User: The target is a BFN domain-containing protein from Loigolactobacillus.

Target sequence: MKQIAGTIMLFDDNGEPNFLVTEKADRYHLLLTTQEAHKTPLASILGMLKWQLGVDVTMLRLSELSNVIIRGNDVSLFVFKWGTLTPQQLADNIEKLRQAGYTFERPKKLRGLLAEIDMSGVPHFD

Starting nanobody, numbered sequentially: QVQLVESGGGLVQVGGSLRLSCVVSGSTFSYALLGWYRQAPGKRREMVADISPSGSTRYAGSVKGRFTISRDNAKKTSYLQMNNVKPEDTGVYYCRLVYLRIYWGQGTQVTVSS

Folding the sequences together gives this model.
């Protein structure tokens, strides 16, 4: 089964991207799932966002797709950004992600996570 | 344009109390996730607390029970009440706002002395 990782990107006021992560056992993690039978990798990660996290996935736009190696496994990495939203729609999605234990963090704080990723074709974050 | 201005920092004795304020200019305050982060010298900036538009709060374990975050939507202000402060609470405290973009204030220094 191919593993699938995902994140959502938000920019700060200096133009630096911040990425959606969760912290478990003092380590940061991306969204992680496996490809479901008879579904594309994209449909699988959107399904996780929709059904596990309650996100309205119609508001997401794919920014980047890369194939990476994480802990010896081939992983499809999806980077999303928000499309056009009302203020309430964005607030609701951020609240659902926060309630599920996710936060947006700058690349400098994510160095441990990034060191576990062979990032051919994915921008490095320092 | 959104701007965040912290105030209320300064010198406080161990066991004392201090209240930080973050005034937000611009629209969107009522829809935003508001947070306080801190950075001690030589350390990475760490989350202290945040509060959602609905009033739901989270705290770092090191401050839980001692610090209280709140928001006043009418005044567009986030507050961090710091009680029973410890030397390890010393650092620059930053207000954070998350909406369509992430915004940071310039920071306010808190120094805990014995």
């Amino acid at each position: 089964m191919k593993q699938i990782a995902g994140t959502i990107m938000l920019f700060d006021d200096n133009g630096e991207p911040n990425f959606l992560v969760t912290e478990k056992a003092d380590r940061y993690h991306l969204l992680l799932t496996t490809q479901e039978a008879h579904k594309t990798p994209l449909a699988s990660i959107l399904g996780m966002l929709k059904w596990q996290l309650g996100v309205d996935v119609t508001m997401l736009r794919l920014s980047e797709l890369s194939n990476v190696i994480i802990r010896g496994n081939d992983v499809s990495l999806f980077v999303f950004k928000w499309g056009t939203l009302t203020p309430q729609q964005l607030a609701d999605n951020i609240e659902k992600l926060r309630q599920a234990g996710y936060t947006f963090e700058r690349p400098k704080k994510l160095r441990g996570l990034l060191a576990e990723i062979d990032m051919s074709g994915v921008p490095h974050f320092d | 344009q959104v701007q965040l201005v912290e105030s209320g920092g300064g010198l406080v004795q161990v066991g004392g109390s201090l209240r930080l304020s973050c005034v937000v200019s611009g629209s969107t305050f009522s829809y935003a996730l508001l947070g306080w982060y801190r950075q001690a010298p030589g350390k990475r900036r760490e989350m202290v607390a945040d509060i959602s538009p609905s009033g739901s709060t989270r705290y770092a374990g090191s401050v839980k029970g001692r610090f209280t975050i709140s928001r006043d939507n009418a005044k567009k202000t986030s507050y961090l009440q710091m009680n029973n402060v410890k030397p390890e609470d010393t650092g620059v405290y930053y207000c954070r706002l998350v909406y369509l973009r992430i915004y940071w204030g310039q920071g306010t220094q808190v120094t805990v002395s014995s």

Expert: Every structure and outcome here comes from computational prediction, not from an assay.

User: The first design is S52I/T57W in CDR2, where S52 grazes target E95 and R98, and T57 grazes R98. Would it be preferred over the starting sequence for engaging the target?

Expert: No, the starting sequence is predicted to bind far better and remains the parent. The variant has no reliable placement. Larger side chains may crowd the target helix around R98, though neither substitution is tested alone.

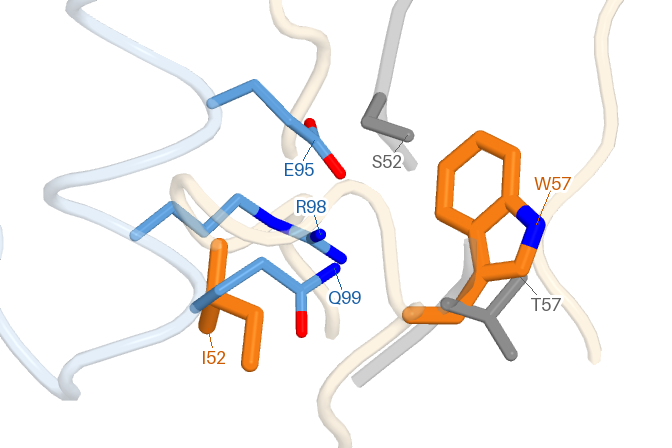
S52I/T57W laid onto the parent pose near target E95, R98 and Q99, with old side chains gray, new ones orange and target residues blue. Throughout, dashed lines are the polar contacts of just the one model drawn; some don't hold up in repeat predictions, and the text doesn't count them.

User: Does S52G, removing that same serine side chain beside target E95 and R98, compromise recognition?

Expert: No, predicted recognition improves, and S52G enters the parent sequence. Glycine makes little contact itself, but binder D50 gains a backbone hydrogen bond with target R98, and binder S56 a hydrogen bond to target E95. The extra room or flexibility may let these neighbours settle against the helix.

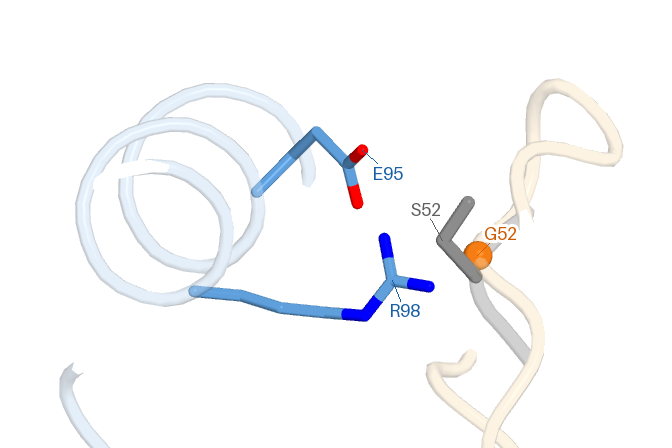
S52G beside target E95 and R98.

User: Binder S54 in CDR2 only brushes target E95. Does S54T favour binding or disfavour it?

Expert: Neither, the prediction suggests, so S54 stays. Threonine meets E95 just as lightly, and its extra methyl group probably has little to pack against.

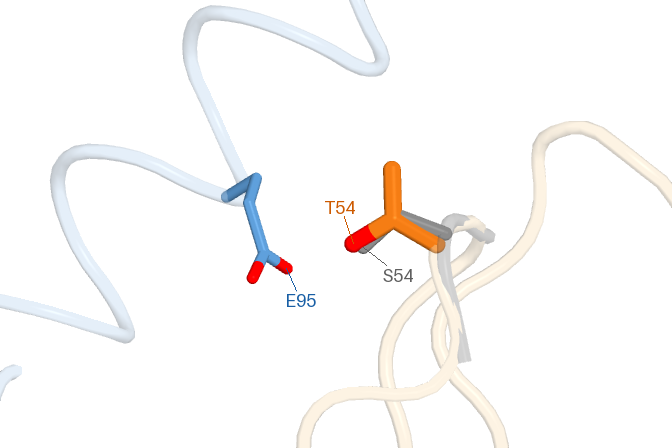
S54T beside target E95.

User: Binder F29 in CDR1 has no consistent target contact. Is the F29S variant a stronger binder?

Expert: Yes, it is predicted to be stronger and becomes the parent sequence. Serine makes no lasting contact either. Elsewhere, binder Y31 gains a hydrogen bond to target Q88, binder R58 one to the target Y102 backbone, and binder L100 shifts from target L90 to P87. Binder Y31 and Y99 lose packing against target A91 and L90, respectively. The benefit seems indirect, perhaps through a reshaped CDR1.

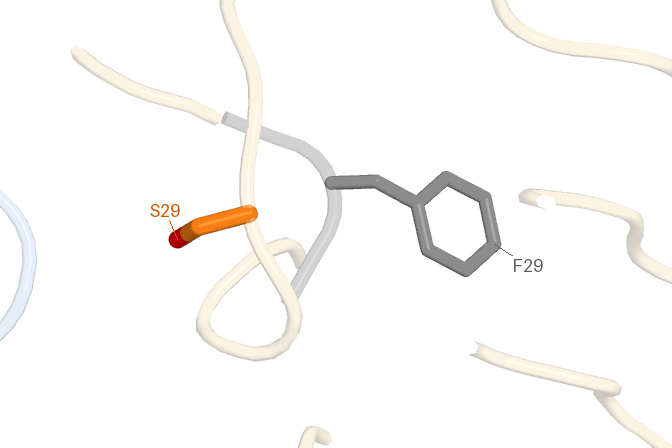
F29S, with no target residue close enough to draw.

User: Binder S56 hydrogen-bonds to target E95, R98 and Q99, while R101 in CDR3 lies against target F11 and D12, bonding to the D12 backbone. Is S56K/R101K better described as stronger than the parent sequence, or weaker?

Expert: Stronger, as modelled, and both substitutions carry forward. K56 keeps only a backbone hydrogen bond to R98, and K101 rests against D12. Binder R44 gains a salt bridge with target E23, while binder D50 loses its backbone bond to R98. The lysines may suit the nearby acidic residues, but neither can be credited separately.

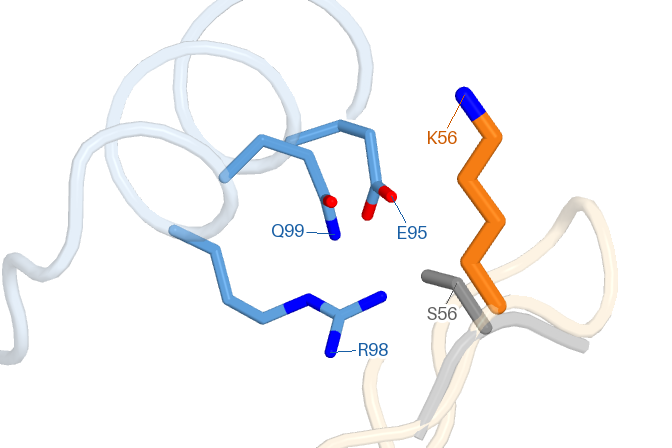
S56K beside target E95, R98 and Q99.

User: Binder L100 in CDR3 sits against target P87. Would L100W be preferred over the parent sequence?

Expert: No, the parent is expected to bind better and is kept. Tryptophan contacts target L85 and L90, and neighbouring CDR3 residues gain packing. However, binder Y31 loses its hydrogen bond to target Q88, and binder R58 its bond to the target R98 backbone. Fitting the large ring may displace other parts of the interface.

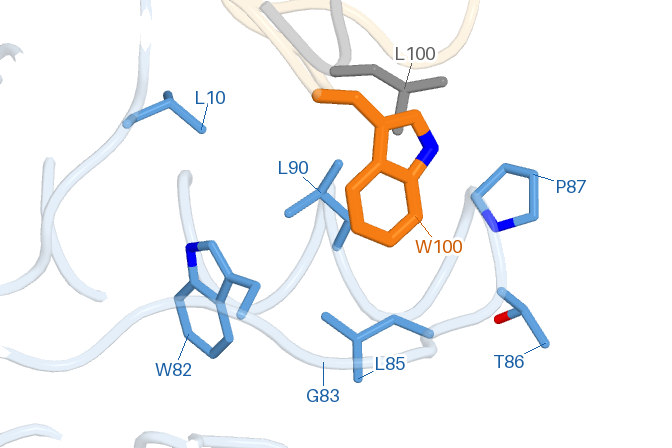
L100W among target residues including L85, P87 and L90.

User: Binder R58 in CDR2 lies against target R98 despite their like charges, and hydrogen-bonds to the backbones of target R98 and Y102. Does R58D compromise recognition?

Expert: Yes, predicted recognition is severely compromised, so R58 stays. No dependable pose emerges. Aspartate removes the charge repulsion, but it is short and cannot donate those hydrogen bonds, which may matter more.

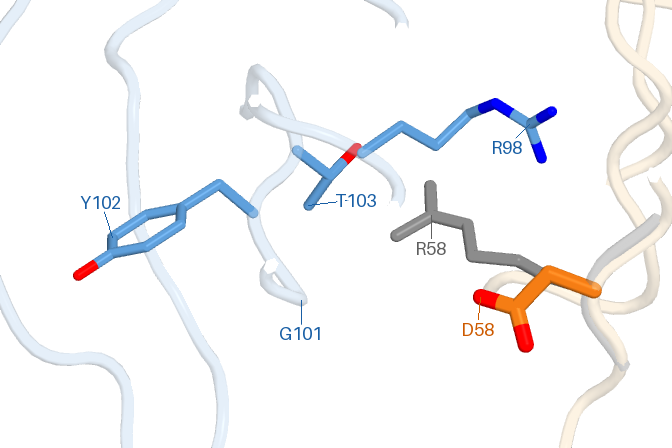
R58D laid onto the parent pose near target R98 and Y102.

User: R58K/Y103H keeps a positive charge by target R98 and Y102, and replaces the CDR3 tyrosine resting on target D13. Does it favour binding or disfavour it?

Expert: It strongly disfavours predicted binding and is dropped. K58 retains packing and a backbone bond with R98 but loses the Y102 bond. H103 touches and hydrogen-bonds to D13, while binder R44 loses target E23 and Y28. Lysine may fail to bridge backbone sites as arginine's branched tip does, though histidine could also contribute.

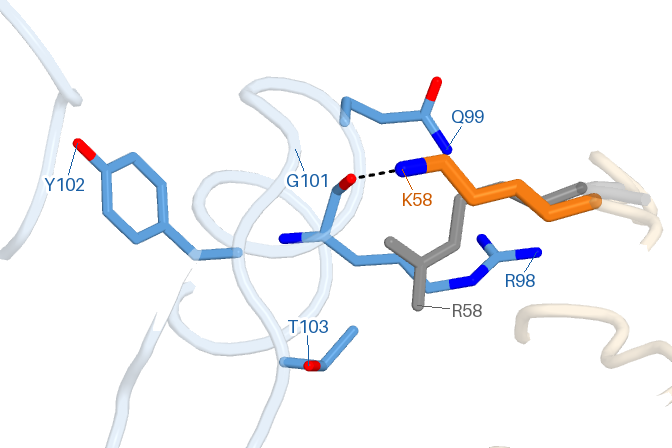
R58K near target R98, G101 and Y102.

User: Binder K56 has a backbone hydrogen bond with target R98, and binder Y103 leans on target D13. Is K56S/Y103S a stronger binder?

Expert: No, it is predicted to be weaker, so the parent sequence stands. S56 adds hydrogen bonds to target R98 and Q99, S103 trades packing for a hydrogen bond to D13, and binder Y31 leaves target P87. The new bonds apparently do not offset the lost charge, the lost packing, or both.

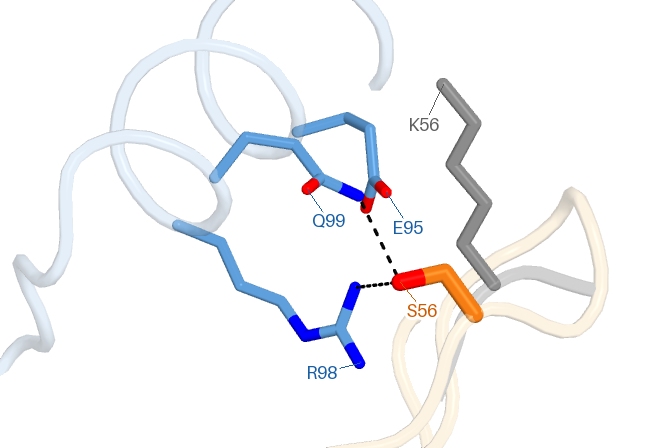
K56S beside target E95, R98 and Q99.

User: K56N changes only that lysine, with its backbone bond to target R98. Which describes it better, stronger or weaker?

Expert: Weaker, by prediction, so K56 stays. Asparagine keeps the same bond, so the contacts do not explain the difference. Lysine's charge might complement nearby target E95, although no salt bridge appears.

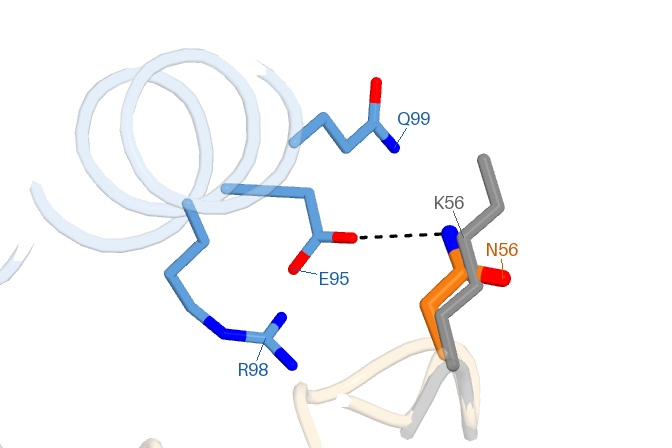
K56N beside target E95, R98 and Q99.

User: Binder D50 in CDR2 sits against target R98 and forms a salt bridge with it. Would D50Q be preferred for engaging the target?

Expert: No, the parent sequence has far better computed binding and is retained. The variant adopts a different pose, with Q50 just grazing target N14. Neutral glutamine cannot form the salt bridge, which likely helps orient the nanobody.

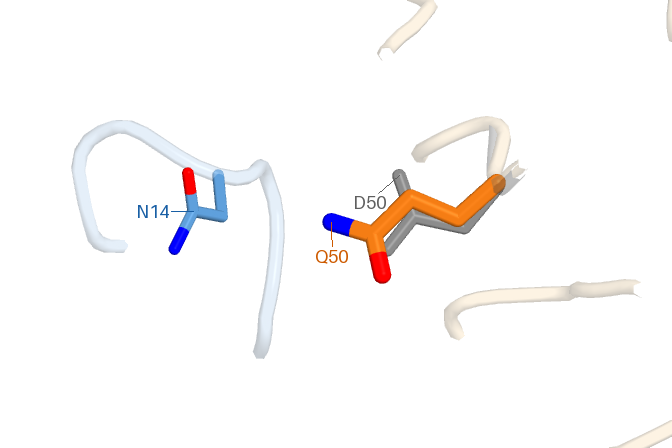
D50Q near target N14, with the parent laid onto the variant's pose.

User: Binder Y31 contacts target P87, Q88 and A91, with a hydrogen bond to Q88. Binder I102 nestles against target L10, D12 and N18, and pairs backbone to backbone with F11 and D13. Does Y31E/I102V compromise recognition?

Expert: Yes, modelled recognition suffers greatly, and the design is set aside. E31 retains only packing with Q88, while V102 keeps the backbone pairing but no longer reaches N18. Losing the CDR1 ring, shortening the CDR3 side chain, or both could loosen the fit.

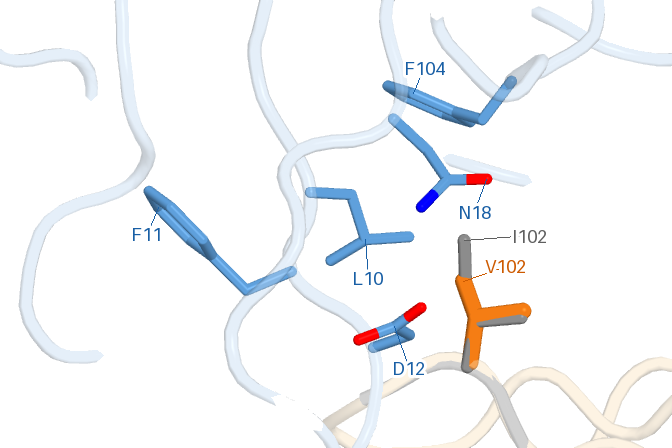
I102V near target L10, F11, D12 and N18.

User: Y31Q/I102H replaces the same residues, facing target Q88 and L10 respectively. Does it favour binding or disfavour it?

Expert: It heavily disfavours binding in the prediction and is not kept. The placement is too uncertain to assign contacts. These polar replacements may pack less well than tyrosine and isoleucine, but their effects cannot be separated.

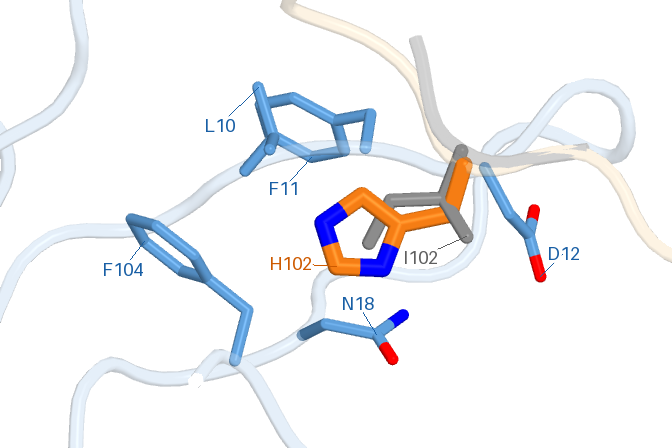
I102H laid onto the parent pose near target L10, D12 and N18.

User: Binder L33 in CDR1 and binder R58 both lie against target R98, with R58 also bonding to the target backbone. Is L33R/R58L a stronger binder?

Expert: No, it is expected to be much weaker, and the parent sequence stays. No convincing complex forms in the prediction. R33 could repel R98, and leucine cannot supply R58's hydrogen bonds, so either might be responsible.

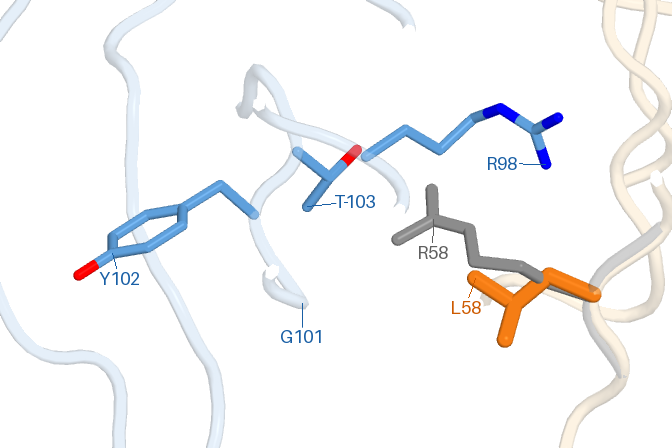
R58L laid onto the parent pose near target R98 and Y102.

User: Binder D50 pairs with target R98, while binder V98 in CDR3 skims target L10 and I94. Is D50E/V98L better described as stronger or weaker?

Expert: Far weaker, as computed, so neither substitution is adopted. Its pose is unresolved. Both changes preserve chemical character but add length, which could misalign the salt bridge or crowd the interface.

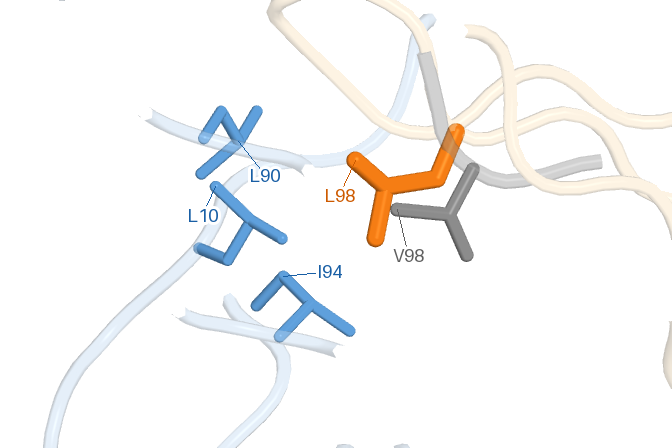
V98L near target L10, L90 and I94.

User: Binder Y103 rests against target D13. Would Y103G be preferred over the parent sequence?

Expert: No, the parent is predicted to bind far better and remains. The variant cannot be placed reliably. Unlike histidine and serine, glycine has no side chain to offer D13, and its flexibility may disturb the backbone pairing of binder I102.

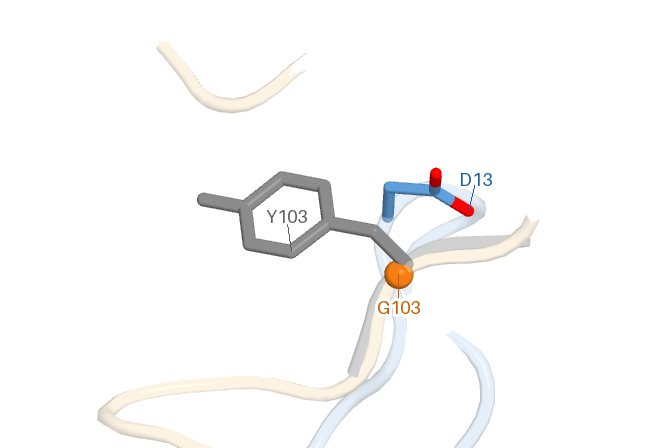
Y103G beside target D13.

User: Binder L100 contacts target P87. Does L100I compromise recognition?

Expert: Yes, predicted recognition declines, so L100 stays. Isoleucine meets target L90 instead. Binder K56 gains packing with target Q99, but binder Y31 loses its bond to target Q88, and binder R44 loses target E23 and Y28. As with tryptophan, a different shape here may shift distant contacts.

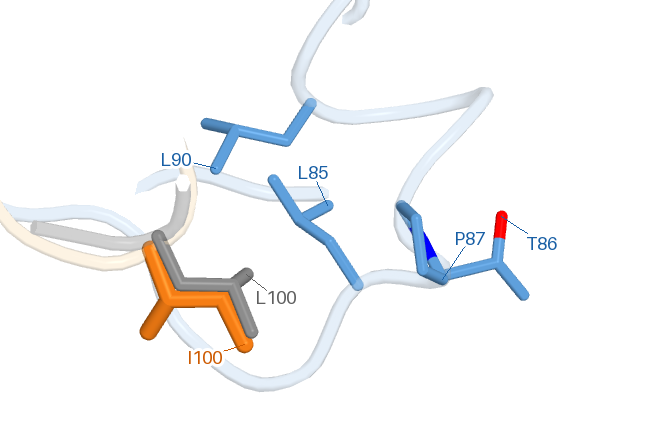
L100I near target L85, T86, P87 and L90.

User: Which design is best overall, and what does this target want from a binder?

Expert: The best is F29S/S52G/S56K/R101K, which has a confidently modelled interface and is predicted to bind far better than the start.

Final sequence: QVQLVESGGGLVQVGGSLRLSCVVSGSTSSYALLGWYRQAPGKRREMVADIGPSGKTRYAGSVKGRFTISRDNAKKTSYLQMNNVKPEDTGVYYCRLVYLKIYWGQGTQVTVSS

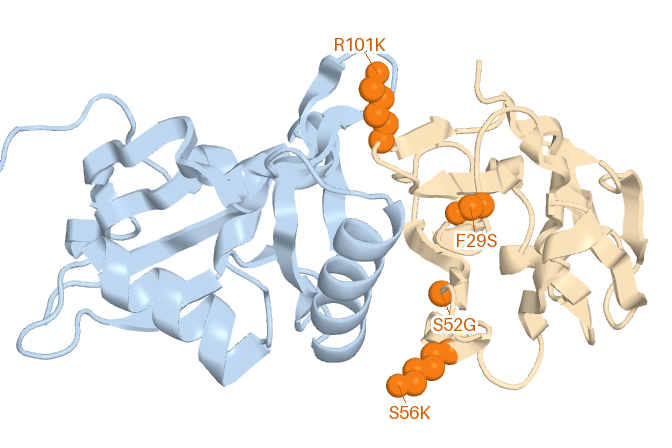
The final complex, with the target pale blue, the binder pale orange and side chains that differ from the start as orange spheres.

The predictions favour surrounding target R98 with binder D50 for a salt bridge, L33 for packing, and R58 for hydrogen bonds to the target backbone. Nearby, they prefer glycine at binder position 52 and lysine at 56, and tolerate serine or threonine at 54.

Around target P87, they favour keeping the binder's aromatic Y31 and leucine at 100, with serine at 29 apparently helping indirectly. Along target L10 to D13, binder I102 supplies packing and backbone pairing, flanked by K101 and Y103. The preferences at binder positions 31, 33, 101 and 102 are less certain because these change only in pairs.

In the binder, the predictions argue against neutralising D50, reversing the charge of R58, enlarging or rebranching L100, and reducing Y103 to glycine. They also suggest judging a substitution across the whole interface, since a new local contact can come with losses elsewhere.